Nanobody variants against a Lactobacillaceae glycosyltransferase-like protein

The starting design is a 116-residue nanobody: QLQLVESGGGLVQAGGSMRLSCAASGSINHDIMGWHRQAPGKQRELVAAISGVRTHYDDSVKGRFTISRDNTKNTVYLQMNSLKVEDTAVYYCARLAPGSDKSYYWGQGTQVTVSS

Its target is a glycosyltransferase 2-like domain-containing protein from Lactobacillaceae: MKLSVVVPTYNLGSYVKALLENLADQTVPFELWLIDDGSTDDTFAQLSEFSKSNSDFHAVQLEHRGVSVARNFGLSHATGDGVVFVDGDDMIAPSFVEMLGKGLNTGAVMAAVGYEWYRRPATQSDSFIELNQKTAFDQVSQRGTEFGGYVWNKAFRTSAIRSANLSFDESLHLAEDYLFTSTFVANTPGQYVYLPKLLYTKRNRPGSTIHMASRQDRQEENQVFQQIYELQKLIN

Computed backbone of the complex, before any changes:
């Protein structure tokens, strides 16, 4: 099992060193796509230098067009058996890639791990919990679940992404990951696994810009969740 | 559209208590809700968040503040005890928008002033 890790970045400032240290500290080999979304600071220079250390590591700078464009670029170049998305300003534990890979090695089509962001897993464990497709869909399609509809705590089987012709909708400002994840689950029969272990940390950067959702964003969110609701018809 | 309206702020002496309320115009049952604060000249910072029955607190308020919600009233609360002068800020209720980024739907805020 070899995973492709796709990391979008934008103006990471002093946080870039922690990202690169976390990536260097992983306990298994992986393919890496560092996709810089047009940073104006020294972020890309540091990514480029880091990628020279390993022939499986790639750093690419794009024009600034948003996180979904960066993720789609990395996804389109991924050659691993599973794809993982990691946001550039977050932290991952040393066993993050290893444990997601072990999840897919059970024969699961998606593996997820526990995370810290406004919540923690109710009970931490080193054992995978199995979910059927219906239960997994309920978890990824609804707000506030422990499994979550987010992409950054998961490994997706690459062949399933390709078979579903799945990519991120680059026109969306909100819920793009809920739509991606829910569409994956709706189209992918099989077993899903969850490891309730804190391996991913969403970080609240001092001084980071907080986005305010517009009226158009609220309408967009409603339309996306209606679309997700209709996806449940694919699961029996 | 979902609207969030904060209330309950005001002036309080250090060591005192205060309860903030955030009334939502629609269902928030499955949302991640939070309280943020912004002191003069500083950036907005997360104080507390609630997802289902799970809660998260900034280290500066752990043990003093309690976030809760009443889904039948579509209301989120922040109980603030043992208040300190450094807790002086405008407090904002927020709903985390779905997605991979820190996009929030915000209320208008309520001022909390802690006097020594």

All structures and mutation effects here are computed, not measured. Numbering runs sequentially along each chain, without an antibody scheme.

The binder sits mainly on CDR3. Its Pro98 nestles against target Tyr178 and Phe225, Leu96 lies on target Trp117 and Tyr118, and Arg95 pairs with target Glu221. CDR1, CDR2 and the framework add surrounding contacts.

Binder His30 touches target Arg143 and Gly144, Ala97 meets target Leu174, and Lys102 hydrogen-bonds to target Arg203 and His211. Suppose H30N, A97F and K102R were present: would this be a poorer binder? Yes, it is predicted to be poorer. No reliable pose emerges, so contacts cannot explain why.

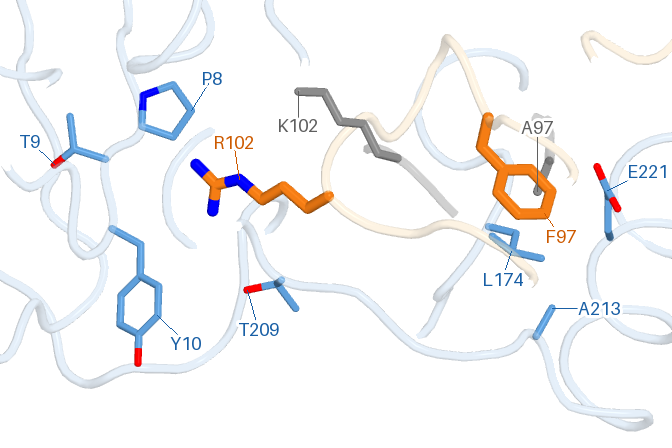
K102R and A97F near target Tyr10, Leu174 and Ala213, with old side chains gray, new ones orange and target residues blue. Only one of the repeated predictions is pictured each time, with dashes for its possible hydrogen bonds; only those that persist from model to model count as bonds in the text.

Binder His56 rests on target Tyr118, while Ser103, next to Lys102, grazes target Leu174 and His211. True or false: H56K, K102R and S103G strengthen binding? False; predicted binding gets weaker. The pose is uncertain, though glycine may loosen CDR3, and lysine may be unwelcome near target Arg119.

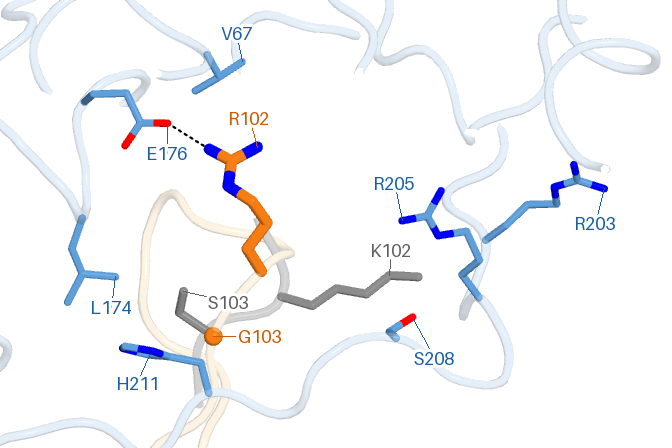
K102R and S103G with target Leu174, Arg203 and His211.

Binder Thr55 and His56 border target Tyr118, and Pro98 shares a backbone hydrogen bond with target Ala175. Are T55I, H56Q and P98I a good or bad idea for binding? Bad; computed binding drops sharply. There is no dependable pose, but branched isoleucine may fit poorly in proline's niche.

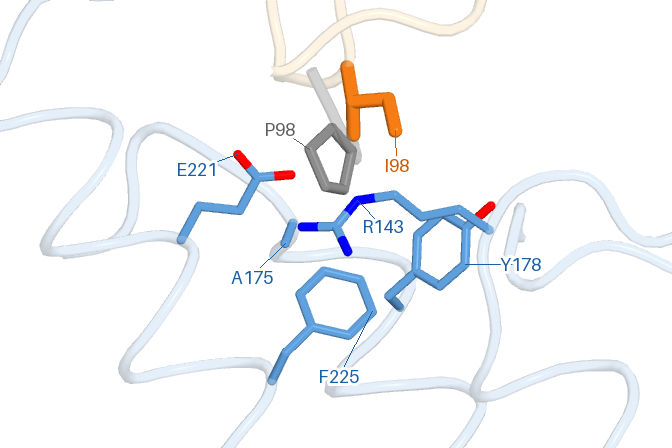
P98I with target Ala175, Tyr178 and Phe225.

Binder Arg54 in CDR2 skims the target loop bearing Arg119 and Arg120, while Ala97 and Lys102 meet target Leu174 and Arg203, respectively. Do R54G, A97F and K102R undermine what the design already does well? No, they build on it with a large predicted gain, and this becomes the best design so far. The pose shifts: Phe97 lies against target Leu174, His211 and Ala213, Arg102 forms salt bridges with target Asp89 and Asp90, and Gly54 makes no lasting contact. Removing a positive charge near the target's arginines may help the larger CDR3 side chains settle, although no mutation is tested alone.

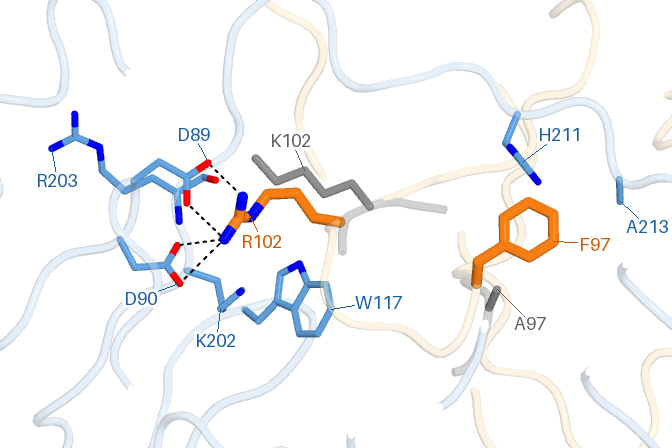
K102R and A97F with target Asp89, Asp90, His211 and Ala213.

Binder Ile32 in CDR1 contacts target Tyr118, Arg143 and Gly144, Phe97 covers target Leu174, and Ser100 hydrogen-bonds to target Glu176. Do I32Q, F97K and S100R weaken or strengthen the grip? They greatly weaken the modelled grip. The binder cannot be placed reliably, plausibly because two hydrophobic contacts give way to polar or charged groups.

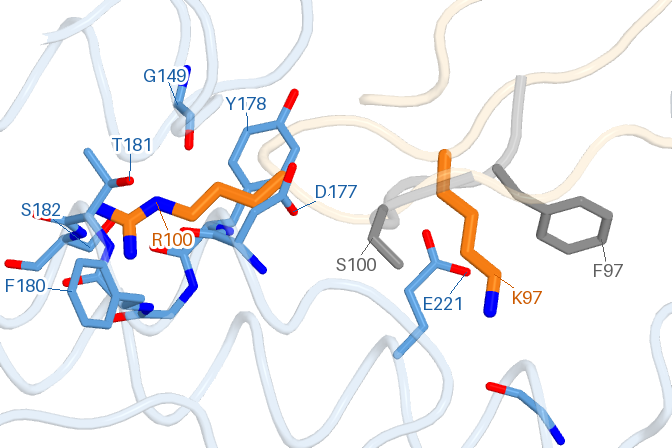
S100R and F97K, laid onto the earlier design's pose, with target Asp177, Tyr178 and Glu221.

The backbone of binder His30 bonds to target Arg143, which Ser51 brushes, and Phe97 spans target Leu174, His211 and Ala213. Suppose H30N, S51A and F97A were present: would binding suffer? Yes, it is predicted to be far poorer. No trustworthy pose results; losing the aromatic ring's packing is one possible cause.

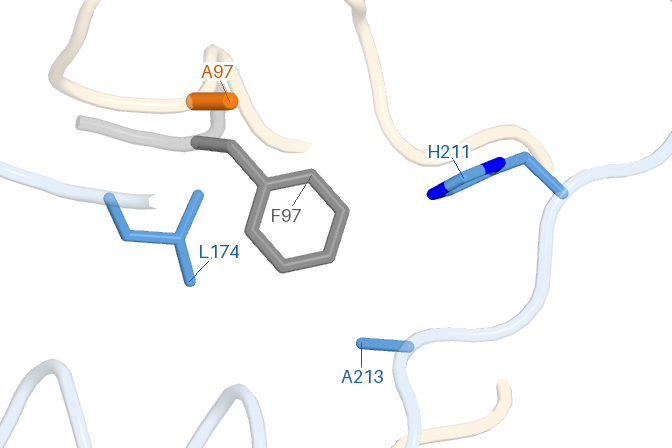
F97A with target Leu174, His211 and Ala213.

Binder Arg95 pairs with target Glu221, Phe97 meets target Leu174, and Ser100 bonds to target Glu176. True or false: R95W, F97N and S100H strengthen binding? False; computed binding weakens. His100 reaches target His173, but Trp95 only grazes target Arg218, Asn97 finds no steady partner, and Pro98 loses its hold on target Ala175. The lost salt bridge and packing probably outweigh the gains.

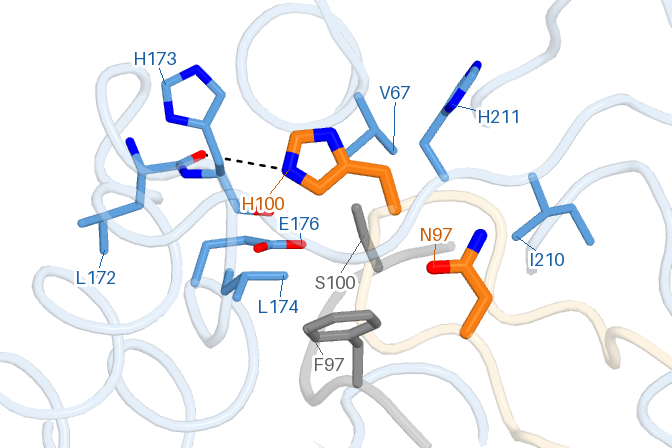
S100H and F97N with target Val67, His173 and Leu174.

Binder Ser100 bonds to target Glu176, Arg102 to target Asp89 and Asp90, and Tyr104 to target Trp117 and His211. So, S100M, R102P and Y104Q: good idea or bad? Bad; expected affinity falls steeply. The new contacts are unresolved, but proline removes the charge and may distort CDR3.

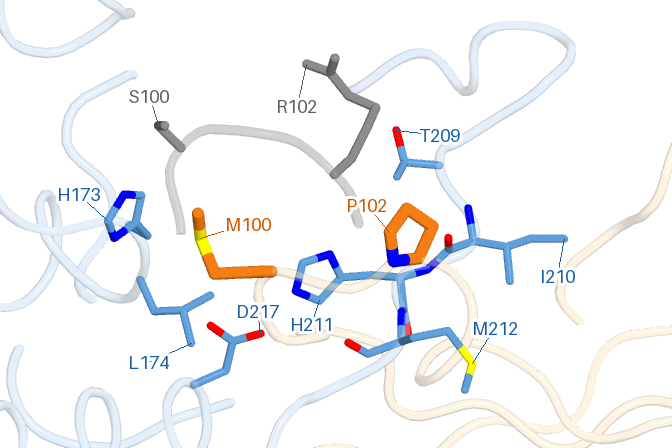
S100M and R102P, laid onto the earlier design's pose, with target Leu174, Ile210 and His211.

Binder His30 bonds to target Arg143, His56 now leans on target Arg119, and Leu96 lies on target Trp117 and Tyr118. Do H30N, H56E and L96I undermine this arrangement? No, predicted binding improves, and all three join the best design so far. Glu56 adds a salt bridge to target Arg119, Ile96 keeps both aromatic partners, and Asn30 only brushes target Arg143. The new charge pair is the likeliest contributor, though its effect is not isolated.

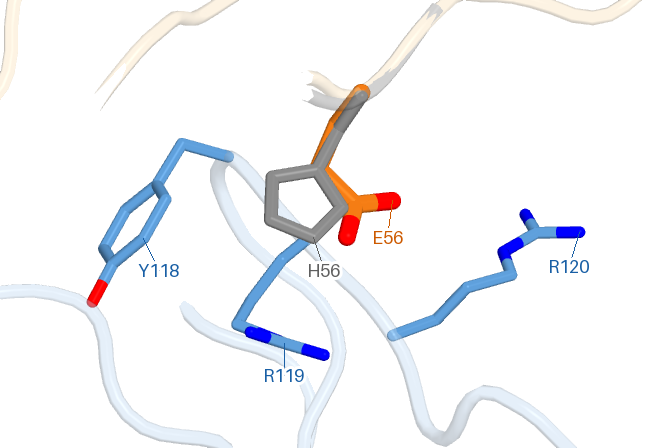
H56E with target Tyr118, Arg119 and Arg120.

Binder Asp31 pairs with target Arg218, Ile32 rests on target Tyr118, and Arg102 now merely skims target Ser208 and Ile210. Would D31P, I32L and R102E weaken or strengthen the grip? They weaken it severely in the prediction. The pose is unsettled, but removing Asp31's charge and reshaping CDR1 could both be costly.

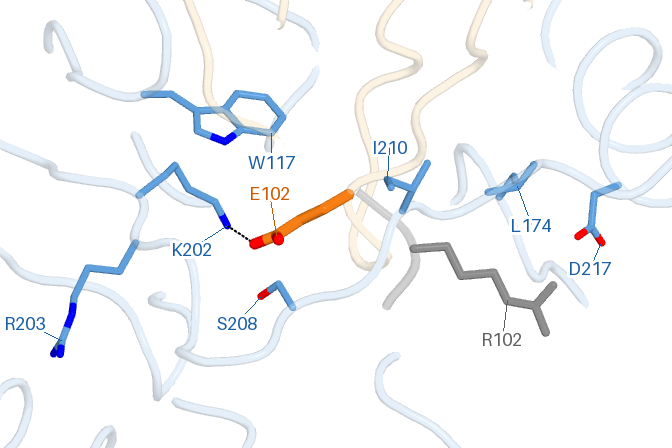
R102E with target Lys202, Ser208 and Ile210.

Binder Ile96 contacts target Trp117 and Tyr118, Pro98 bonds to target Ala175, and Tyr104 bonds to target Trp117 and Asn204. Suppose I96Y, P98Y and Y104L were present: would this be a poorer binder? Yes, the model rates it poorer. Tyr96 keeps the same partners, Tyr98 meets target Arg143, Tyr150 and Tyr178 without the backbone bond, and Leu104 scarcely reaches target Asn204. Lost hydrogen bonds, including binder Ser100's to target Arg71, may explain the decline.

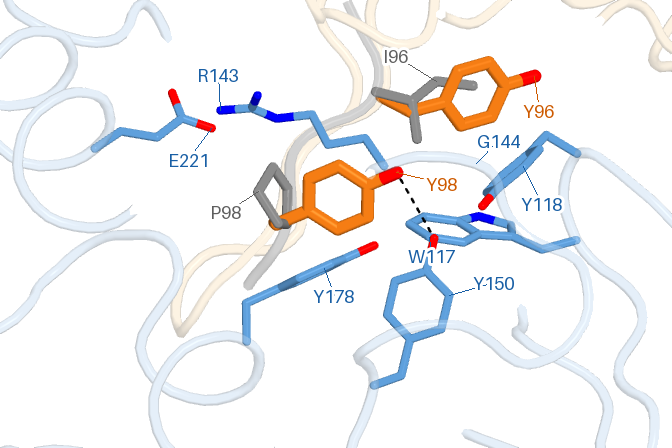
P98Y and I96Y with target Trp117, Tyr118, Tyr150 and Tyr178.

Binder Ile32 sits against target Tyr118, Arg102 grazes target Ile210, and Tyr105 covers target Ile210 and Ala213. True or false: I32L, R102Y and Y105F strengthen binding? False; predicted binding is much weaker. Two of these mutations look conservative, and without a credible pose the loss remains unexplained.

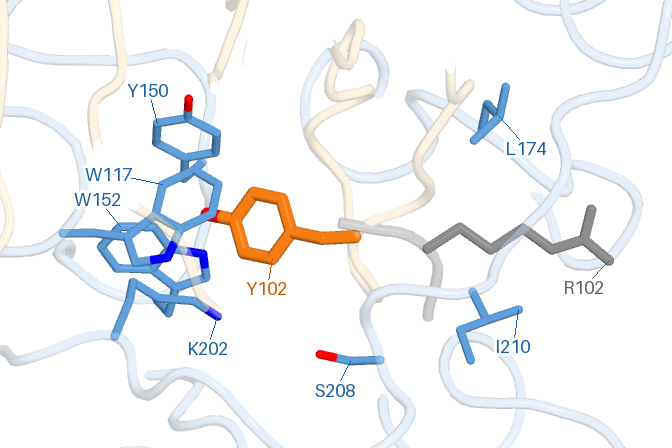
R102Y with target Trp117, Tyr150 and Ile210.

Binder Ile32 and Pro98 rest on target Tyr118 and Tyr178, respectively, while Asp101 brushes target Val67. Are I32L, P98R and D101R a good or bad idea? Bad; modelled binding plunges, leaving no clear placement. The arginines may crowd CDR3. Every variant replacing Ile32 also fares far worse, suggesting that its shape matters.

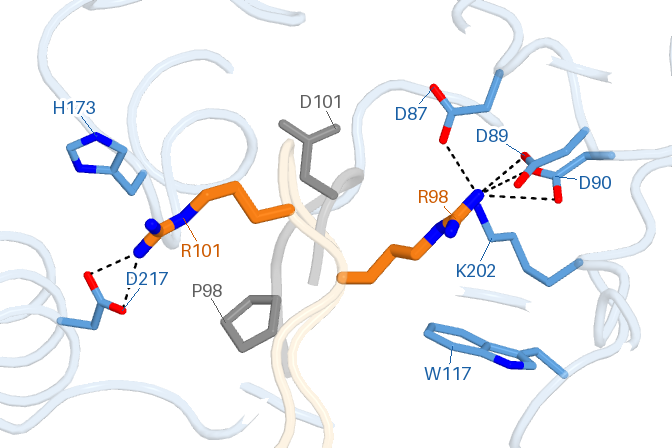
P98R and D101R with target Asp87, Asp89, Asp90 and Asp217.

Binder Asn30 grazes target Arg143, Pro98 nestles against target Tyr178 and Phe225, and Ser100 bonds to target Arg71 and Glu176. Do N30H, P98G and S100G undermine the best design so far? No, predicted binding keeps pace, though the mutations are not carried forward. His30 regains a backbone bond to target Arg143, Gly100 keeps one to target Glu176, and Gly98 makes only glancing contacts. Backbone bonding may offset the lost side chains.

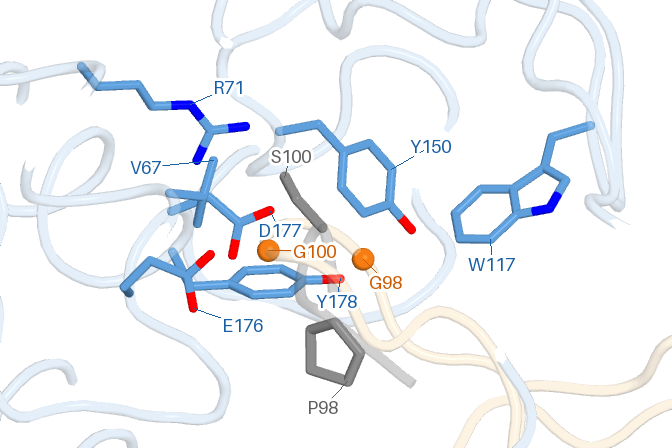
P98G and S100G with target Arg71, Glu176 and Tyr178.

The best design overall carries H30N, R54G, H56E, L96I, A97F and K102R: QLQLVESGGGLVQAGGSMRLSCAASGSINNDIMGWHRQAPGKQRELVAAISGVGTEYDDSVKGRFTISRDNTKNTVYLQMNSLKVEDTAVYYCARIFPGSDRSYYWGQGTQVTVSS

It is predicted to bind far better than the start, with moderate confidence in the modelled interface.

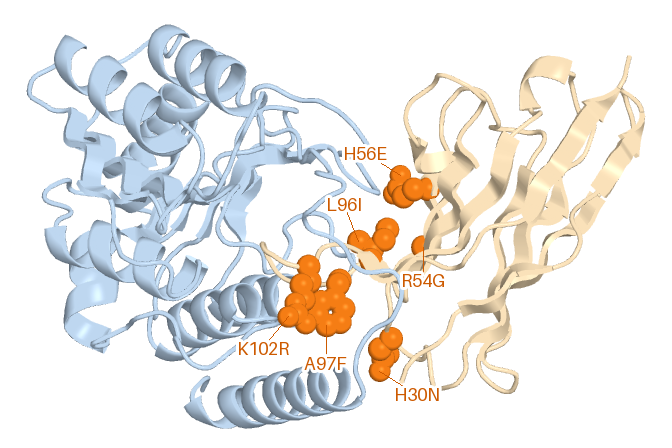
The final complex, with the target pale blue, the binder pale orange and side chains that differ from the start as orange spheres.

The predictions favor hydrophobic packing through binder Ile32 on target Tyr118, Ile96 on target Trp117 and Tyr118, and Phe97 on target Leu174. Around these, they favor charge pairs from binder Asp31, Glu56 and Arg95 to target Arg218, Arg119 and Glu221, respectively, plus a hydrogen-bonding tyrosine at binder position 104. Binder Gly54 and Arg102 belong to the favored combination, although Arg102's salt bridges do not persist.

The predictions argue against replacing binder Ile32, removing the ring at 97, placing positive charge in CDR2 near target Arg119, or putting bulky residues at binder positions 98 and 100, where small ones are tolerated. Because the mutations always come in groups, each single-position preference remains an inference.